Student: The target is a thioesterase superfamily protein from Nocardia, possibly just one domain of it. Its loops and helices mix nonpolar side chains with polar groups that water already satisfies. How can a binder displace that water at a profit?

Target: MREAYGYFDVDGTEYTPRPMAASQWSADQVVGPALCGLLAGAIENEHGTDGFVPVRLTVDLFKPARMRQLTVSTTRVRDGKRIRLADAVLGQGEDPVARASVVLLRPSQEPPGAIWKRAAQPVPPPADLAGPDGVPAPPLWGSDDSGWSSSVSEHEDDSRKRSWQSPPPAVAGVAATPFVRAAMAAEQTSMVTNWGDAGIGFINTDLTVGFSRLPIGTWIGLEADNHLSERGLAVGTATLFDRHGSFGTAMITAVANAARQISAARIDGVIAAASQSSS

Starting minibinder: MTDEEKIKVFEKVDELLIELSGVDPEEYKPDPIEFLIVTSDKDSVPESFINWLNQFLFPVLQKGFKVRIRIATEEDLKNPSKNTKVVKLD

Backbone model:
Amino acid sequence: MREAYGYFDVDGTEYTPRPMAASQWSADQVVGPALCGLLAGAIENEHGTDGFVPVRLTVDLFKPARMRQLTVSTTRVRDGKRIRLADAVLGQGEDPVARASVVLLRPSQEPPGAIWKRAAQPVPPPADLAGPDGVPAPPLWGSDDSGWSSSVSEHEDDSRKRSWQSPPPAVAGVAATPFVRAAMAAEQTSMVTNWGDAGIGFINTDLTVGFSRLPIGTWIGLEADNHLSERGLAVGTATLFDRHGSFGTAMITAVANAARQISAARIDGVIAAASQSSS
Amino acid sequence: MTDEEKIKVFEKVDELLIELSGVDPEEYKPDPIEFLIVTSDKDSVPESFINWLNQFLFPVLQKGFKVRIRIATEEDLKNPSKNTKVVKLD
């Protein structure tokens, strides 16, 4: 039953984080994308029925989730003919650690006419640079100054950032749906919008993401639209895209965490100290 | 590397991560842990893939475990240590 790849093992409504779910901020904390994927999947599984498509996810992260068992409960809040709303709460013991709200809509005909769209669109990496769908593969990083590569350190500068990633399944052995993949990818808005020349010194408290359609394929791009910050408070926005174009918009808010700033040099130092490679 | 080969390696890394969870790095011997990717074509395993594996190992490296990833041939498998982890791509 147990697959090797995914953030959580599941038993009923109880979820156990696998070691790959550990945060680079702290080894005892579950990484944000895993929490977003778990919440999204729980809501979609219970409430994504009857032709309703999830099109907006909002997640509040109340406090760090520890590398221990999690529980999820969901509630259908609104159930109309074309609009459905459902919530989830993620807990550890008696402590709520996160919540989510999802809007689900029933597709219909597009209205006539044309509406302004931004002319400039994100450009995916060359096809031969990324791995195929459904296979564990490294993310690609992008920046205005360096293009696309697998190198983290090449992109540690003050230019606009991008990512191209194929998120692991939220639940090991269960293929992630397009919505769950998009939810996990969207959480990385914090990374691509807060990533500067000294690394990442903000930690997000939430995520809001909306979709005009769900992603096609398993690789999802993010392009930073903006970073605004003042006195240790930040707002970041990004565009979600795949090889068929833009399909969503995400926003996060974040607070300064300079004492635990993550940089390419810090990560490389931990790996070098742990490795025995002589050349 | 083929997709099947990448999956084999990742599955072995995940097994190691599970094995080390809850283990005190000061009590784990021998140190370092050897992780051997065995192939007849060493050039087929790009450095970027090795770098990516270290990212998956980061949780245990951060706790103090030492893991050495090496690309090896069948000749290199003569007497692996107790803690040697082997994944054969062939």

Tutor: Generally, by burying nonpolar surface while giving polar groups new partners. The structures here are models, so every effect on binding is computed rather than measured. The starting design has no reliable placement on the target.

Student: Step one puts valine in place of Trp52, in the binder's second helix.

Tutor: With the start unplaced, the tryptophan has no known contacts. Predicted affinity decreases. The smaller side chain yields no dependable pose either, and the start remains the running best.

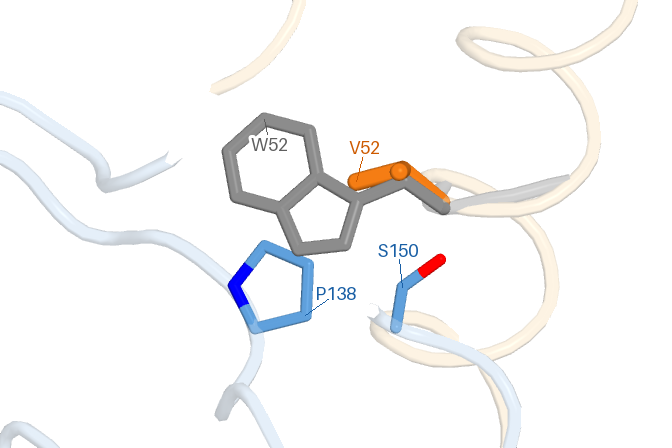
Valine in place of Trp52 with target Pro138 and Ser150, the old binder overlaid on the new pose (old side chain gray, new orange, target residues blue). Each close-up shows one of several predicted models, with close polar atoms joined by dashes; only those that persist from model to model count as bonds in the text.

Student: What about serine in place of Asn54, on the same helix?

Tutor: The asparagine's partners are also unknown. This mutation underperforms in silico, and with the binder still unplaced, contacts cannot say why.

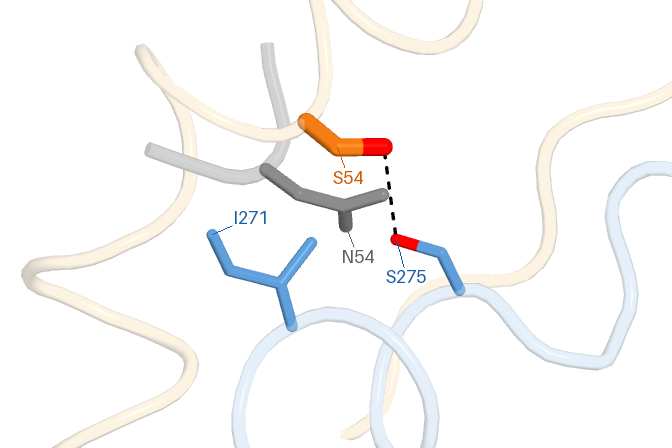
Serine in place of Asn54, with target Ile271 and Ser275.

Student: Step three combines arginine in place of Gln55 and glycine in place of Gln62, both in helix two, with isoleucine in place of Val67 in strand two.

Tutor: None of the originals has an established contact. Together the mutations lower predicted affinity, and no trustworthy pose emerges. Glycine might loosen the helix, but its effect is not isolated.

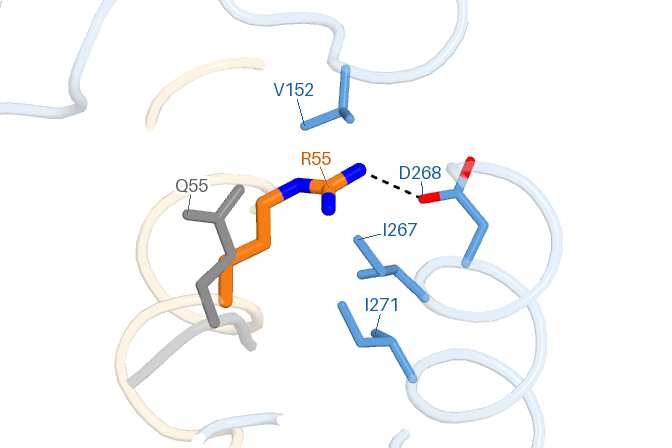
Arginine in place of Gln55, with target Val152, Ile267, Asp268 and Ile271.

Student: And tryptophan in place of Phe10 and tyrosine in place of Ile18, in helix one, plus isoleucine in place of Phe56 in helix two?

Tutor: These replace nonpolar residues whose partners are undefined. The variant underperforms in silico. Reshaping those side chains leaves the placement uncertain.

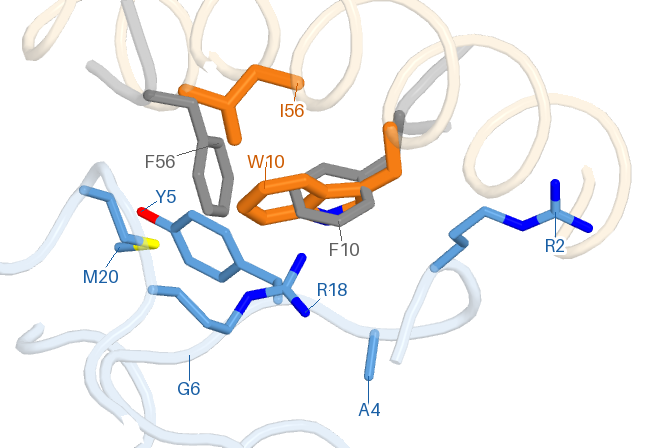
Tryptophan in place of Phe10 and isoleucine in place of Phe56, with target Arg2, Ala4, Tyr5, Gly6, Arg18 and Met20, the old binder overlaid on the new pose.

Student: Step five has asparagine in place of Asp14 in helix one, methionine in place of Phe56 and tryptophan in place of Gln62.

Tutor: What the old residues touch is unresolved. Predicted affinity decreases, with no firm pose to separate the lost charge from the changes in shape.

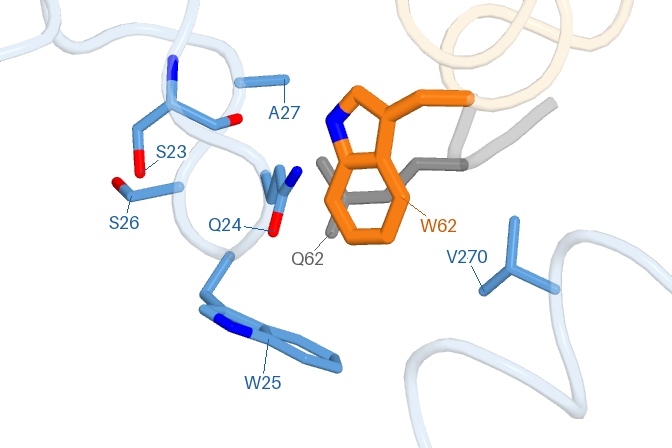
Tryptophan in place of Gln62, with target Ser23, Gln24, Trp25, Ser26, Ala27 and Val270.

Student: How about glutamate in place of Asp3 in helix one, phenylalanine in place of Trp52 and isoleucine in place of Phe56?

Tutor: Again, the original contacts are unknown. Although each mutation preserves charge or nonpolar character, the set underperforms in silico and stays unplaced.

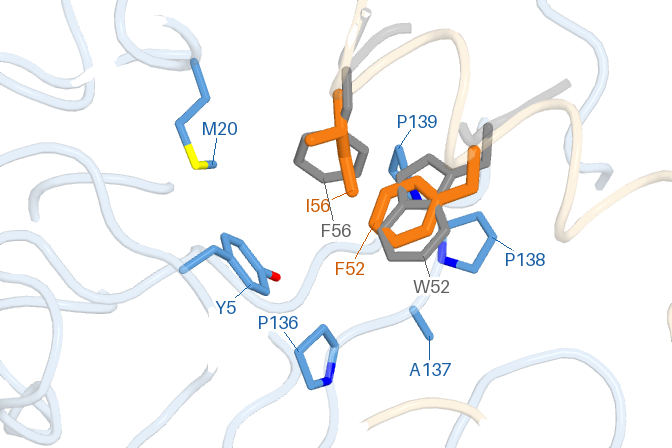
Phenylalanine in place of Trp52 and isoleucine in place of Phe56, with target Tyr5, Met20, Pro136, Ala137, Pro138 and Pro139.

Student: Step seven repeats glutamate in place of Asp3, with serine in place of Leu17 in helix one and aspartate in place of Val38 in strand one.

Tutor: No partners can be assigned to the old side chains. Predicted affinity falls, and the pose remains doubtful. Making two nonpolar positions polar could weaken the binder's own fold, though that is conjecture.

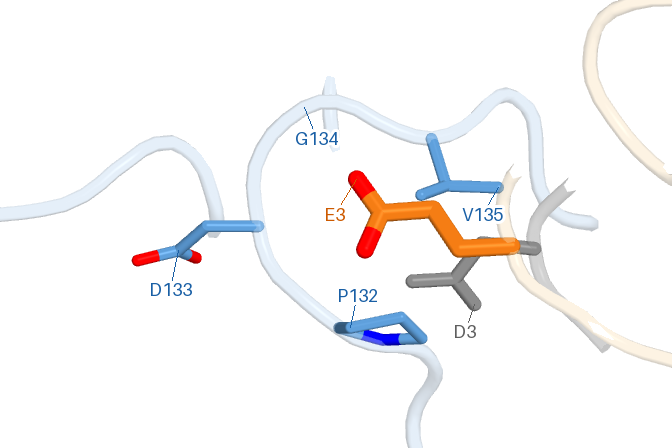
Glutamate in place of Asp3, with target Pro132, Asp133, Gly134 and Val135.

Student: What does glutamate in place of Leu17 do alone?

Tutor: The leucine has no settled target contact, and replacing it decreases predicted affinity. There is still no credible pose, but the two polar substitutions tried here hint that the position prefers a nonpolar residue.

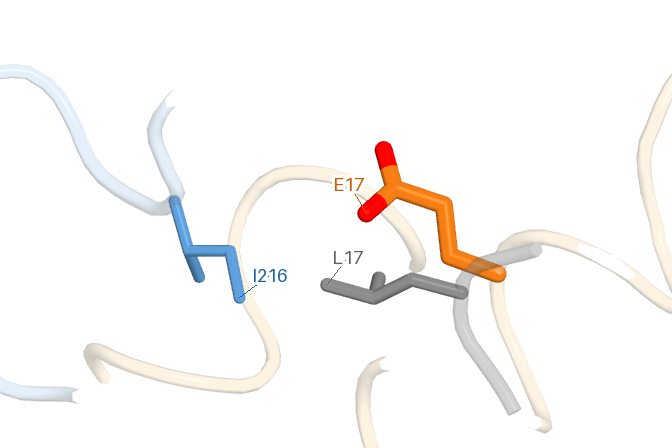
Glutamate in place of Leu17 with target Ile216, the old binder overlaid on the new pose.

Student: And tyrosine in place of Val67?

Tutor: The valine's partners are undetermined too. The bulkier variant underperforms in silico, without a pose to explain it. The running best is still the start.

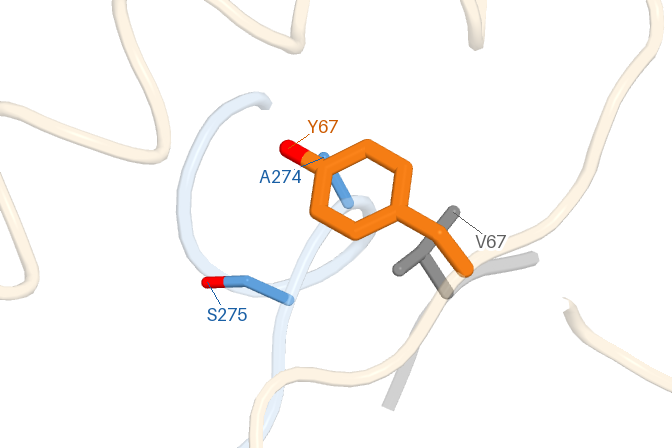
Tyrosine in place of Val67, with target Ala274 and Ser275.

Student: Step ten puts glutamate in place of Asp31 in a loop and, in helix two, valine in place of Ile50 and glutamate in place of Gln62.

Tutor: None of these has known contacts beforehand. Predicted affinity increases greatly, and all three mutations enter the new running best, which has a well-defined pose. Binder Glu62 lies against target Ala27 and hydrogen-bonds to its backbone, while binder Glu31 and Val50 make no persistent target contact. A carboxylate can accept a bond from a backbone NH, which may anchor the helix, but no step isolates that mutation.

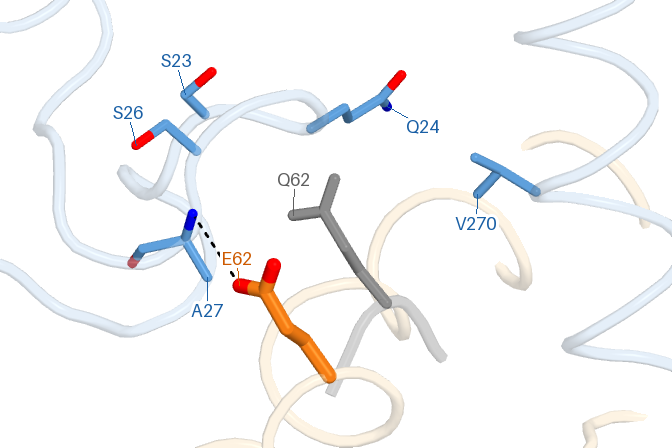
Glutamate in place of Gln62, with target Ser23, Gln24, Ser26, Ala27 and Val270.

Student: From there, what about alanine in place of Phe56?

Tutor: The ring rests on target Met20. Predicted affinity decreases sharply. Alanine keeps no stable target contact; binder Glu11 also leaves target Glu3, and binder Arg68 loses its hydrogen bond to the backbone of target Ser275. Aromatic rings suit methionine's polarizable side chain, so this one probably steadies the wider interface. The earlier isoleucine and methionine variants fit that reading, though they carry other mutations.

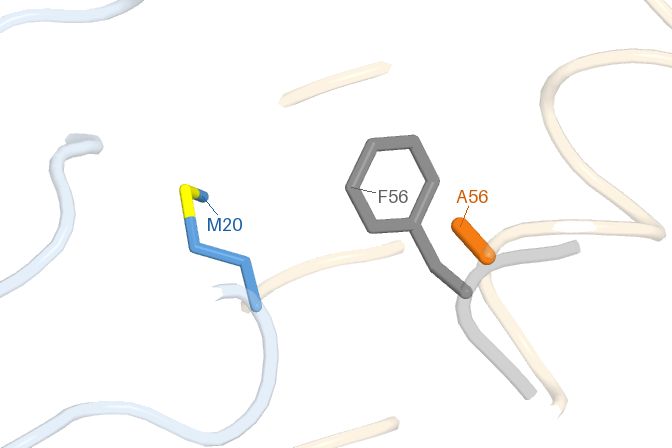
Alanine in place of Phe56, with target Met20.

Student: Step twelve tries leucine in place of Trp52.

Tutor: In the running best, the tryptophan spans target Pro136, Ala137, Pro138 and Pro139. Leucine underperforms in silico by a wide margin, and the pose becomes unreliable. Proline rings stack well on aromatic faces, and the broad indole likely covers this loop as smaller groups cannot. That also fits the valine and phenylalanine variants, although phenylalanine never appears alone.

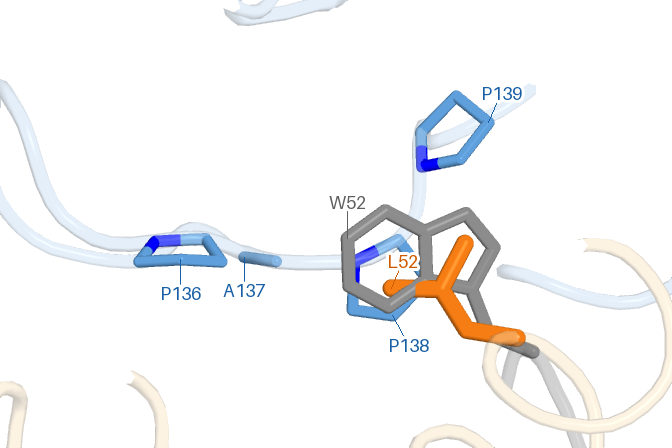
Leucine in place of Trp52 with target Pro136, Ala137, Pro138 and Pro139, the variant overlaid on the earlier design's pose.

Student: And asparagine in place of Ser48, leucine in place of Phe49 and leucine in place of Glu62, all in helix two?

Tutor: Binder Ser48 grazes target Pro138 and Ser150, binder Phe49 brushes target Pro136 and Pro138, and binder Glu62 holds target Ala27. Predicted affinity drops steeply, and no convincing pose survives. Leucine cannot make glutamate's hydrogen bond, but either of the other mutations could also be responsible.

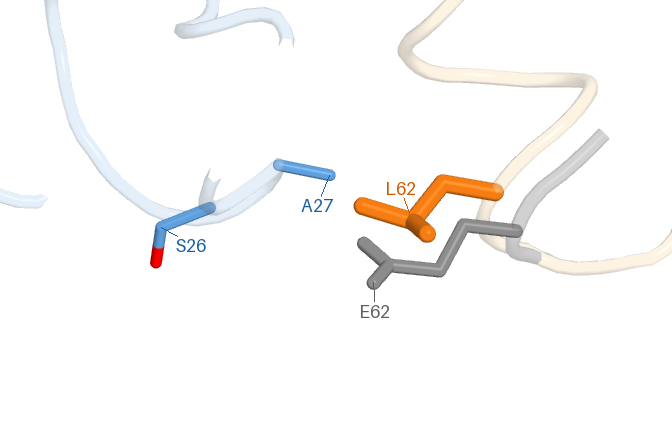
Leucine in place of Glu62 with target Ser26 and Ala27, the variant overlaid on the earlier design's pose.

Student: Step fourteen puts asparagine in place of Asp90, at the binder's C-terminus.

Tutor: That loop aspartate has no lasting contact with the target. The mutation outperforms the running best in silico and is kept. Asparagine makes no lasting contact either; elsewhere, binder Asp14 gains packing against target Met20, while binder Glu11 loses target Glu3. Removing a negative charge might act indirectly, but the contacts do not explain the gain.

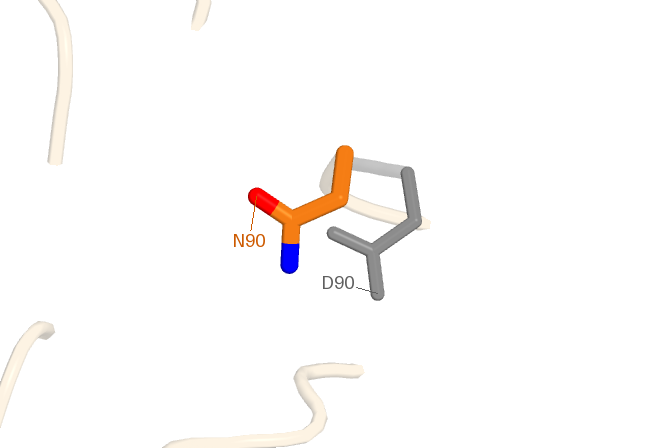
Asparagine in place of Asp90, with no target residue near enough to draw.

Student: Which design is best overall?

Tutor: That one, which far outperforms the start in silico and has a confidently modelled interface. It carries the mutations to Glu31, Val50, Glu62 and Asn90.

Final design: MTDEEKIKVFEKVDELLIELSGVDPEEYKPEPIEFLIVTSDKDSVPESFVNWLNQFLFPVLEKGFKVRIRIATEEDLKNPSKNTKVVKLN

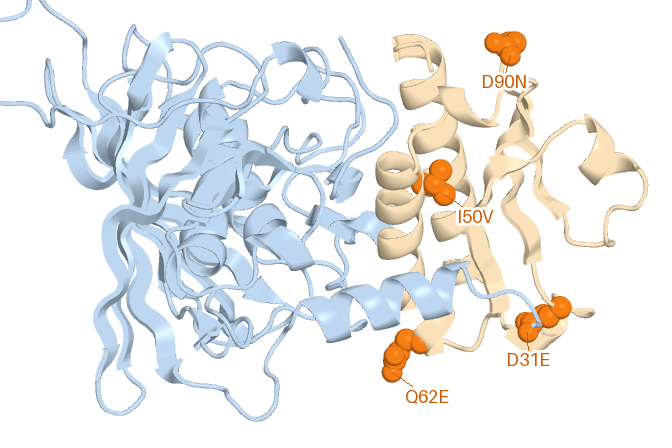
The whole final complex, with the target pale blue, the binder pale orange and side chains that differ from the start as orange spheres.

Student: So what does this target want from a binder?

Tutor: The predictions favor aromatic side chains over its nonpolar patches. The best evidence is for binder Trp52 on the target's Pro136 to Pro139 loop and binder Phe56 on target Met20. Contacts alone also support binder Phe10 against target Tyr5, Met20 and Pro136, and binder Phe58 against target Gln24 through Ala27 and Val270. Binder Leu17 and Ile18 add aliphatic packing on target Pro19.

Polar groups complete the modelled interface: binder Asp14 forms a salt bridge with target Arg18, and binder Arg68 hydrogen-bonds to target Ser277 and the backbone of Ser275. Glutamate at binder position 62, against target Ala27, is favored, though only tested alongside other mutations, and so is a neutral side chain at 90. The predictions argue against making binder position 17 polar and, above all, against shrinking the aromatics at 52 and 56.